The site on 3-isopropylmalate dehydratase poses a mixed chemical problem. A binder has to cover aromatic and aliphatic side chains presented by helices, while also satisfying the backbone and polar groups of neighboring strands and loops, which give up water when buried.

Target sequence: MKITDLNGQQIEVTDLTAALEQAKYFKDCHHAPPDPVADKRQQAYWTDIYNKLIVLQSKPVDKRNNKQ

Starting binder, a 126-residue nanobody (VHH): DVQLVESGGGLVQAGGSLRVSCAASGRPLSLYNVGWFRQAPGKEREFVAAIRREGNKTYYADSVKGRFTISRDSAKNTVYLQMNSLKPEDTAVYYCAANDIKYLKGTYSEELYFYWGQGTQVTVSS

This is the structural model for those sequences.
């Protein structure tokens, strides 16, 4: 499964639950020493990633379609 | 925390070769995906190359493919960028960057990298 980031890069998601936890952590991170402009840019990027992963998590997966 | 220090930059003639190094301290660099970025004066920082922690898979910007090689030496806790067939367009400050992301396989968005060195200047004269 893949998402497209704010820069247009397709990013492969190999474990959706773990990726959500990492994105949740990073969307609220701050630089040290403080850099509010960089913080805002970084937080916007990871908030977008997080929201896209939430959408992926809510999509139905039909595992019975082609298996016996 | 991991700290990154770049070295090996300098002045080189067009067509020449140069190797820049990214030495890590505080944590084993084998735990990290590592990338090189560069910024020329008046331009945005751009992706150059990356090496993934798993399997040491490598990725290159189209502008450097076939000329640059990224590699990792875990015993020295260092990542290298071998730059061959250098062009004046390669003139820039080169930054080493790292992240420990396992479950998202992005390579060239700089926002994926959390640890950055201060850069090393590479100047290619015609």

Every structure and binding outcome here is a computed prediction, not a measurement. Numbering is sequential along each chain and follows no antibody scheme.

The starting design, the first lead, engages the target through its CDR3 loop. Binder I101, L104, L112 and F114 gather around target W46. Binder Y103 and K105 pair backbone to backbone with target T14 and E12, while binder S109 and E111 hydrogen-bond to the polar patch around target N7.

## Variant 1

According to the structural model, L104→F + E111→S greatly decreases binding. The larger F104 reaches target I49 and L53, but the short S111 loses the glutamate's hydrogen bonds to target N7 and W46. Binder S109 also lets go of target D5. New backbone bonds to target Q22 and the extra packing apparently cannot make up for the disturbed polar patch. The starting design stays the lead.

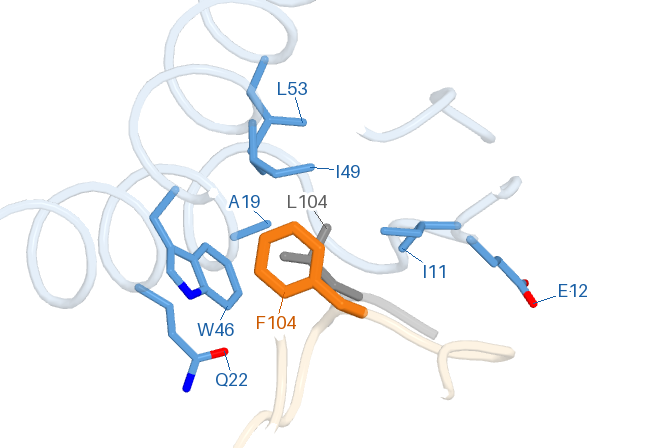
L104→F is shown near target I11, W46, I49 and L53, with the old side chain gray, the new one orange and target residues blue. In every panel, a dashed line is a polar contact in that particular model; the discussion ignores those that don't recur across predictions.

## Variant 2

D100→Q + E111→Y is predicted to leave the nanobody a much weaker binder. In the current lead, D100 only grazes target Q22, whereas E111 bonds to target N7 and lies against Y45. The variant cannot be placed reliably and is dropped. A bulky ring at 111 may crowd that polar corner.

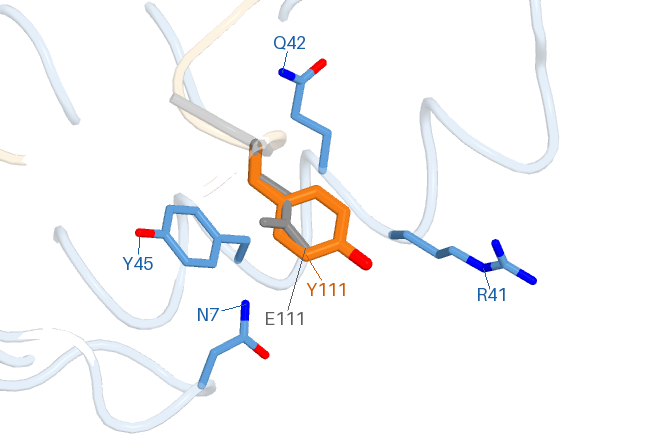
E111→Y is shown with target N7, R41, Q42 and Y45.

## Variant 3

The I101→L + G106→P + T107→V variant's modeled grip on the target is looser than before. L101 adds target F26 to its contact with W46, but V107 loses a glancing contact with target Q9, and binder Y108 loses its backbone bond to Q9. Replacing flexible glycine with proline may strain the loop beside target Q10 and I11, though that mutation is not isolated. The lead is unchanged.

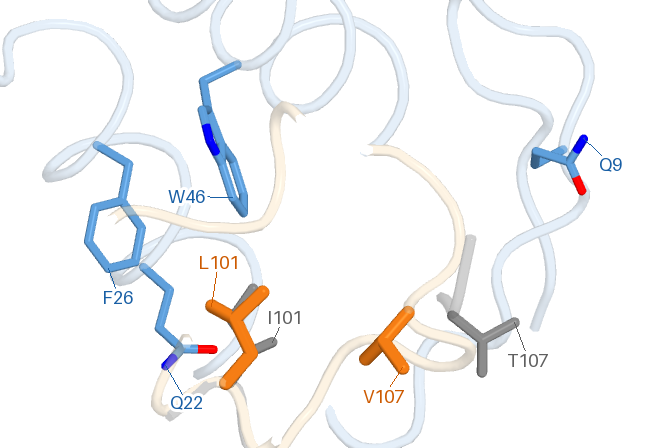
I101→L and T107→V are shown with target Q9, Q22, F26 and W46.

## Variant 4

The computed verdict on I101→N + S109→T + E111→V is sharply reduced binding. No dependable complex emerges, so only the old contacts offer clues. A polar amide replaces the hydrocarbon against target W46, valine cannot reproduce the side-chain bond to target N7, and threonine adds a methyl where S109 meets target D5, N7 and Q9. Any of these could hurt, and none is kept.

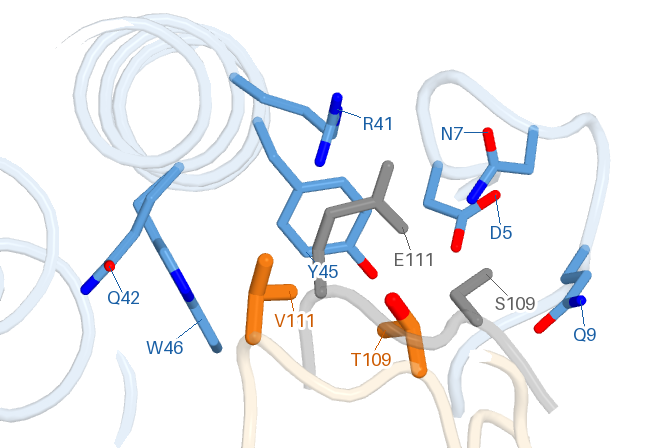
E111→V and S109→T are shown with target D5, N7, Q9 and Y45.

## Variant 5

For I101→L + Y108→R + E111→N, the predicted effect on binding is favorable. L101 touches target Q22 and F26 as well as W46. N111 keeps the contacts with target N7 and Y45, and trades a backbone bond to W46 for side-chain and backbone bonds to Q42. An amide both donates and accepts hydrogen bonds, which plausibly suits these amide neighbors. R108 still rests on target Q9, without the earlier backbone bond. The credit cannot be divided, and all three mutations enter the current lead.

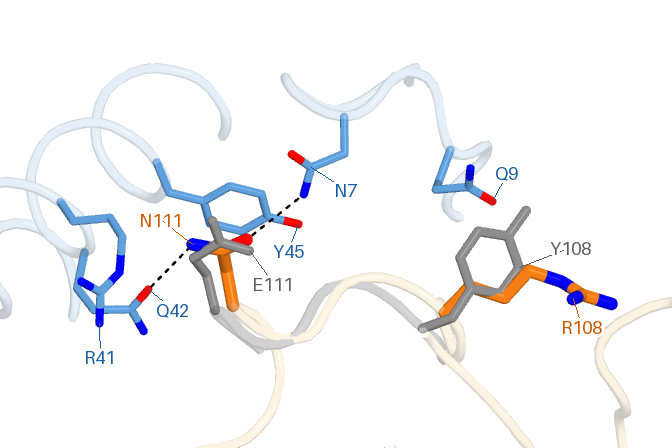
E111→N and Y108→R are shown with target N7, Q9, Q42 and Y45.

## Variant 6

For the S109→Y + N111→H + L112→I variant, the interface is expected to bind far worse. The lead's small S109 and N111 bond to target D5, N7 and Q42 between them, and L112 fits against target I11, Y45 and W46. Two rings and a differently branched side chain may not fit this stretch, although the model offers no trustworthy arrangement to inspect. The lead stands.

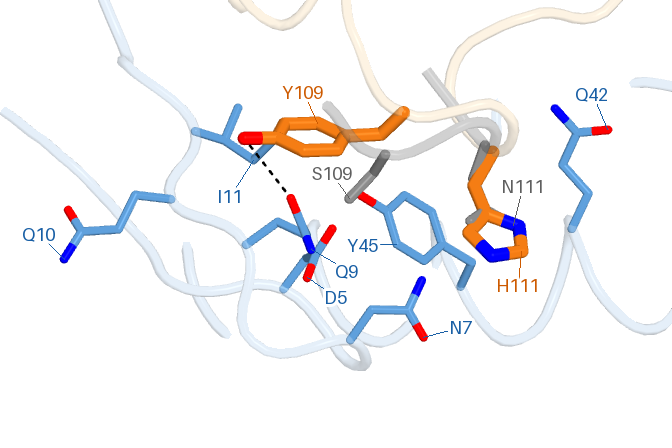
N111→H and S109→Y are shown with target D5, N7, Q42 and Y45.

## Variant 7

According to the model, K102→T + Y103→H + G106→L strongly decreases binding. In the lead, Y103 covers target D15, A18 and A19, while K102 and G106 only brush the surface. The variant's position is uncertain, and it is set aside. A smaller ring could lose packing, or leucine could disfavor a backbone shape that glycine allows.

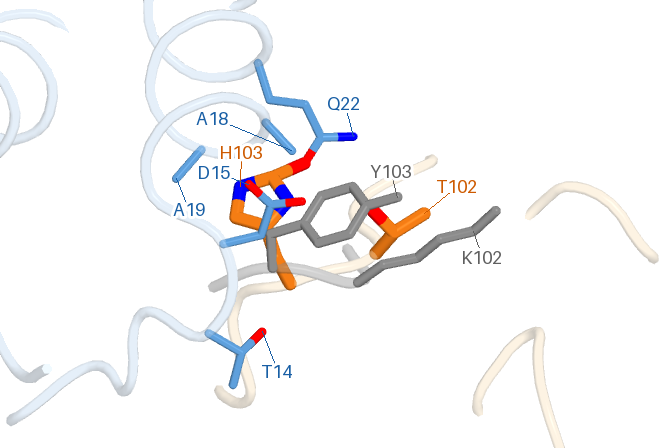
Y103→H and K102→T are shown with target T14, D15, A18, A19 and Q22.

## Variant 8

R53→S + Y103→H makes the nanobody a stronger predicted binder. H103 retains the backbone pairing with target T14 and adds a side-chain hydrogen bond to it, while giving up target A19. Binder position 53, in CDR2, has no stable target contact before or after. The gain could reflect the new bond or an indirect effect of removing arginine, and it suggests that histidine alone does not account for variant 7. Both mutations join the lead.

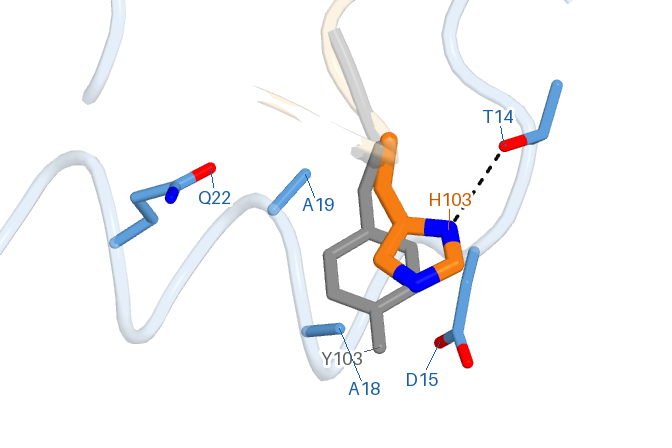
Y103→H is shown with target T14, D15, A18 and A19.

## Variant 9

The H103→N + G106→L + F114→E variant's computed grip is much looser than before. It removes the ring lying on target D15 and A18 and puts a charge where F114 meets target F26 and W46. Its new contacts cannot be assigned. As in variant 7, G106→L is a suspect, but a carboxylate against aromatic rings could also be costly. Nothing carries forward.

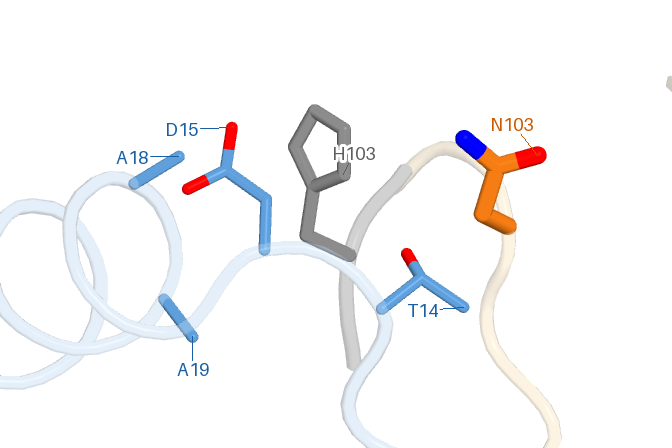
H103→N, laid onto the earlier design's pose, is shown with target T14, D15, A18 and A19.

## Variant 10

The modeled verdict on H103→Y + T107→V + F114→Q is improved binding. The restored tyrosine regains target A19 and loses the side-chain bond to T14. Q114 keeps target F26 but leaves W46, and position 107 makes no lasting contact either way. These contacts do not readily explain the gain. This becomes the current lead, retaining S53.

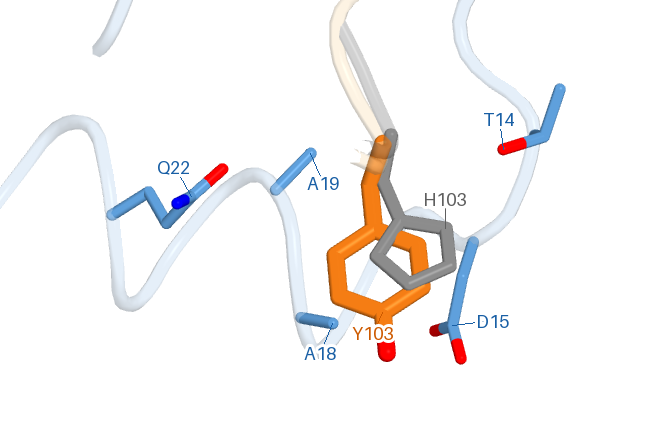
H103→Y is shown with target T14, D15, A18 and A19.

## Variant 11

For N111→F + L112→A, the predicted effect on binding is highly unfavorable. F111 lies against target R41 and Y45 and gains a backbone bond to W46, but forfeits the bonds to N7 and Q42. A112 reaches only target W46, losing I11 and Y45, and binder S109 releases target D5. The variant seems to erode both the polar network and the packing beside it, and is not kept.

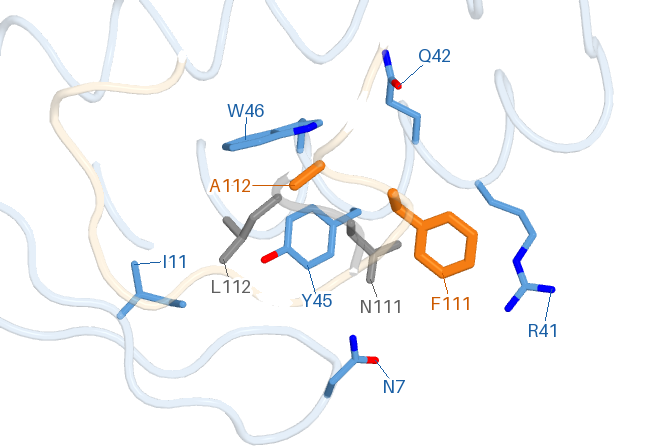
N111→F and L112→A are shown with target N7, I11, R41, Q42, Y45 and W46.

## Variant 12

For the D100→S + K102→P variant, the modeled interface binds about the same. S100 turns a faint contact with target Q22 into a backbone hydrogen bond, P102 skims target T14 and Q22 as lysine does, and binder L101 slips off target F26. These peripheral positions appear tolerant, or the small changes cancel. The current lead remains.

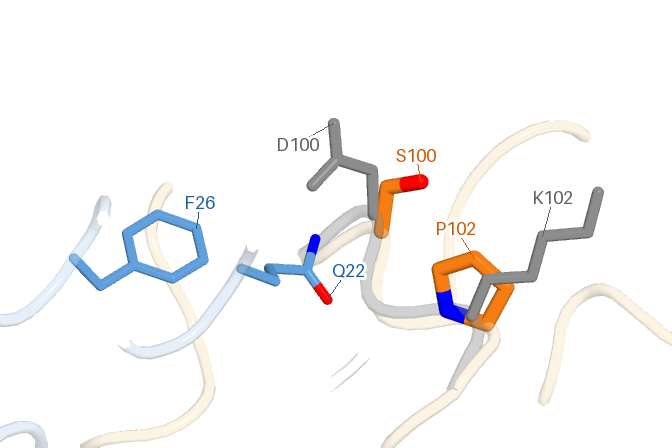
K102→P and D100→S are shown with target Q22 and F26.

## Variant 13

According to the structural model, L101→V + V107→T + N111→D decreases binding. V101 still touches target F26 and W46, and T107 stays off the interface. D111 forms a salt bridge with target R41 but loses the side-chain bond to Q42, while binder L112 parts from target I11. The lost packing and the cost of burying a charge may outweigh the bridge and several new backbone bonds. The variant is dropped.

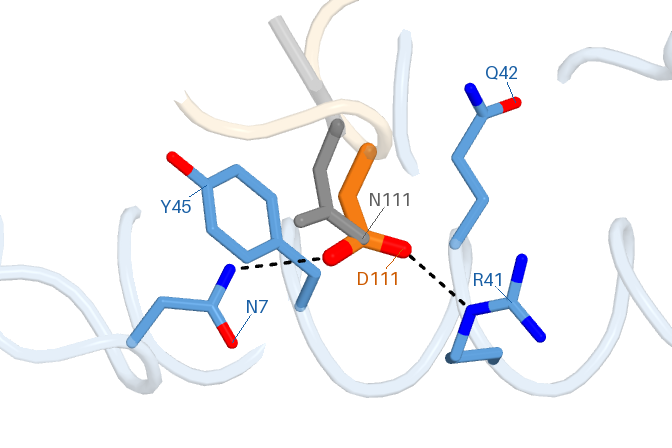
N111→D is shown with target N7, R41, Q42 and Y45.

## Variant 14

L101→V + N111→D + Q114→H is predicted to leave the nanobody a far weaker binder. V101 keeps its partners, D111 again pairs with target R41, and binder L112 again loses target I11. H114 stays on target F26 and adds a backbone bond with A32. The steeper fall than in variant 13 hints that histidine is unwelcome at 114, though position 107 also differs. The lead is unchanged.

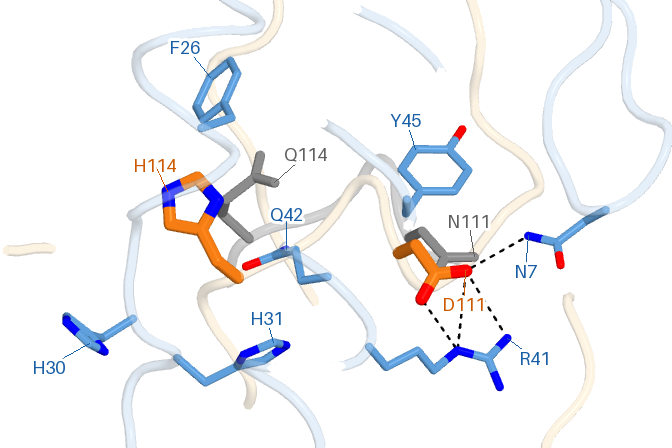
N111→D and Q114→H are shown with target N7, F26, R41, Q42 and Y45.

## Variant 15

The L104→I + S109→R + Y113→W variant's expected grip is far looser than before. In the current lead, L104 nestles among target I11, A19, W46, I49 and L53, S109 bonds to target D5 and N7, and Y113 has no persistent partner. The model finds no convincing placement for the variant. Arginine may be too long for serine's niche, and isoleucine's branching may fit the pocket poorly. None is adopted.

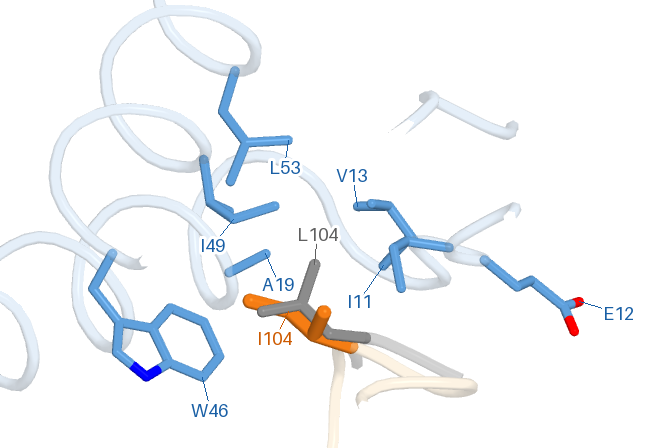
L104→I is shown with target I11, A19, W46, I49 and L53.

## Variant 16

The computed verdict on L101→V + V107→T + Q114→H is greatly reduced binding. V101 keeps target F26 and W46, T107 remains uninvolved, and H114 adds packing and a hydrogen bond to target W46. Backbone bonds to target Q22 and T14 appear, yet binder L112 loses target I11. That loss accompanies every V101 variant, suggesting that the shorter side chain shifts the loop, although valine is never tested alone. The lead stays.

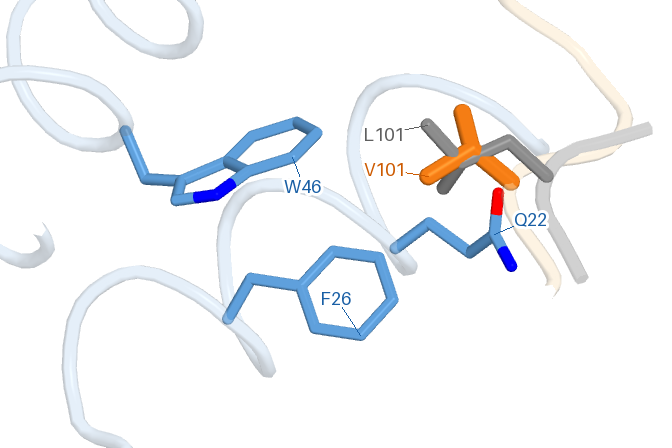
L101→V is shown with target Q22, F26 and W46.

## The resulting design

The best design overall is variant 10: DVQLVESGGGLVQAGGSLRVSCAASGRPLSLYNVGWFRQAPGKEREFVAAIRSEGNKTYYADSVKGRFTISRDSAKNTVYLQMNSLKPEDTAVYYCAANDLKYLKGVRSENLYQYWGQGTQVTVSS

It carries R53→S + I101→L + T107→V + Y108→R + E111→N + F114→Q. It is predicted to bind far better than the start, and its interface is modeled with confidence.

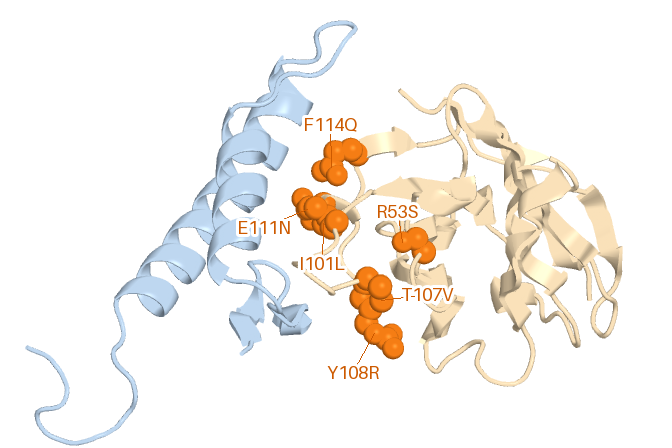
The whole final complex is shown with the target pale blue, the binder pale orange and side chains that differ from the start as orange spheres.

## What this target wants

The predictions favor a CDR3 with leucines at 101, 104 and 112 around target W46, extending to target F26, I11 and Y45. Beside them, they favor small, neutral hydrogen-bonding residues: serine at 109 for target D5 and N7, and asparagine at 111 for target N7 and Q42. The backbones of binder 103 and 105 pair with target T14 and E12, and either tyrosine or histidine at 103 can cover target D15 and A18. At the edges, binder R108 rests on target Q9 and Q114 on target F26.

The predictions disfavor variants that enlarge binder 109, put a ring or hydrophobic group at 111, shorten or reshape the leucines, replace G106, or place glutamate or histidine at 114. These mutations all come in combinations, so each warning is an inference. Extra hydrogen bonds or a salt bridge do not by themselves improve predicted binding; the favored designs keep the hydrophobic packing and the polar network intact together.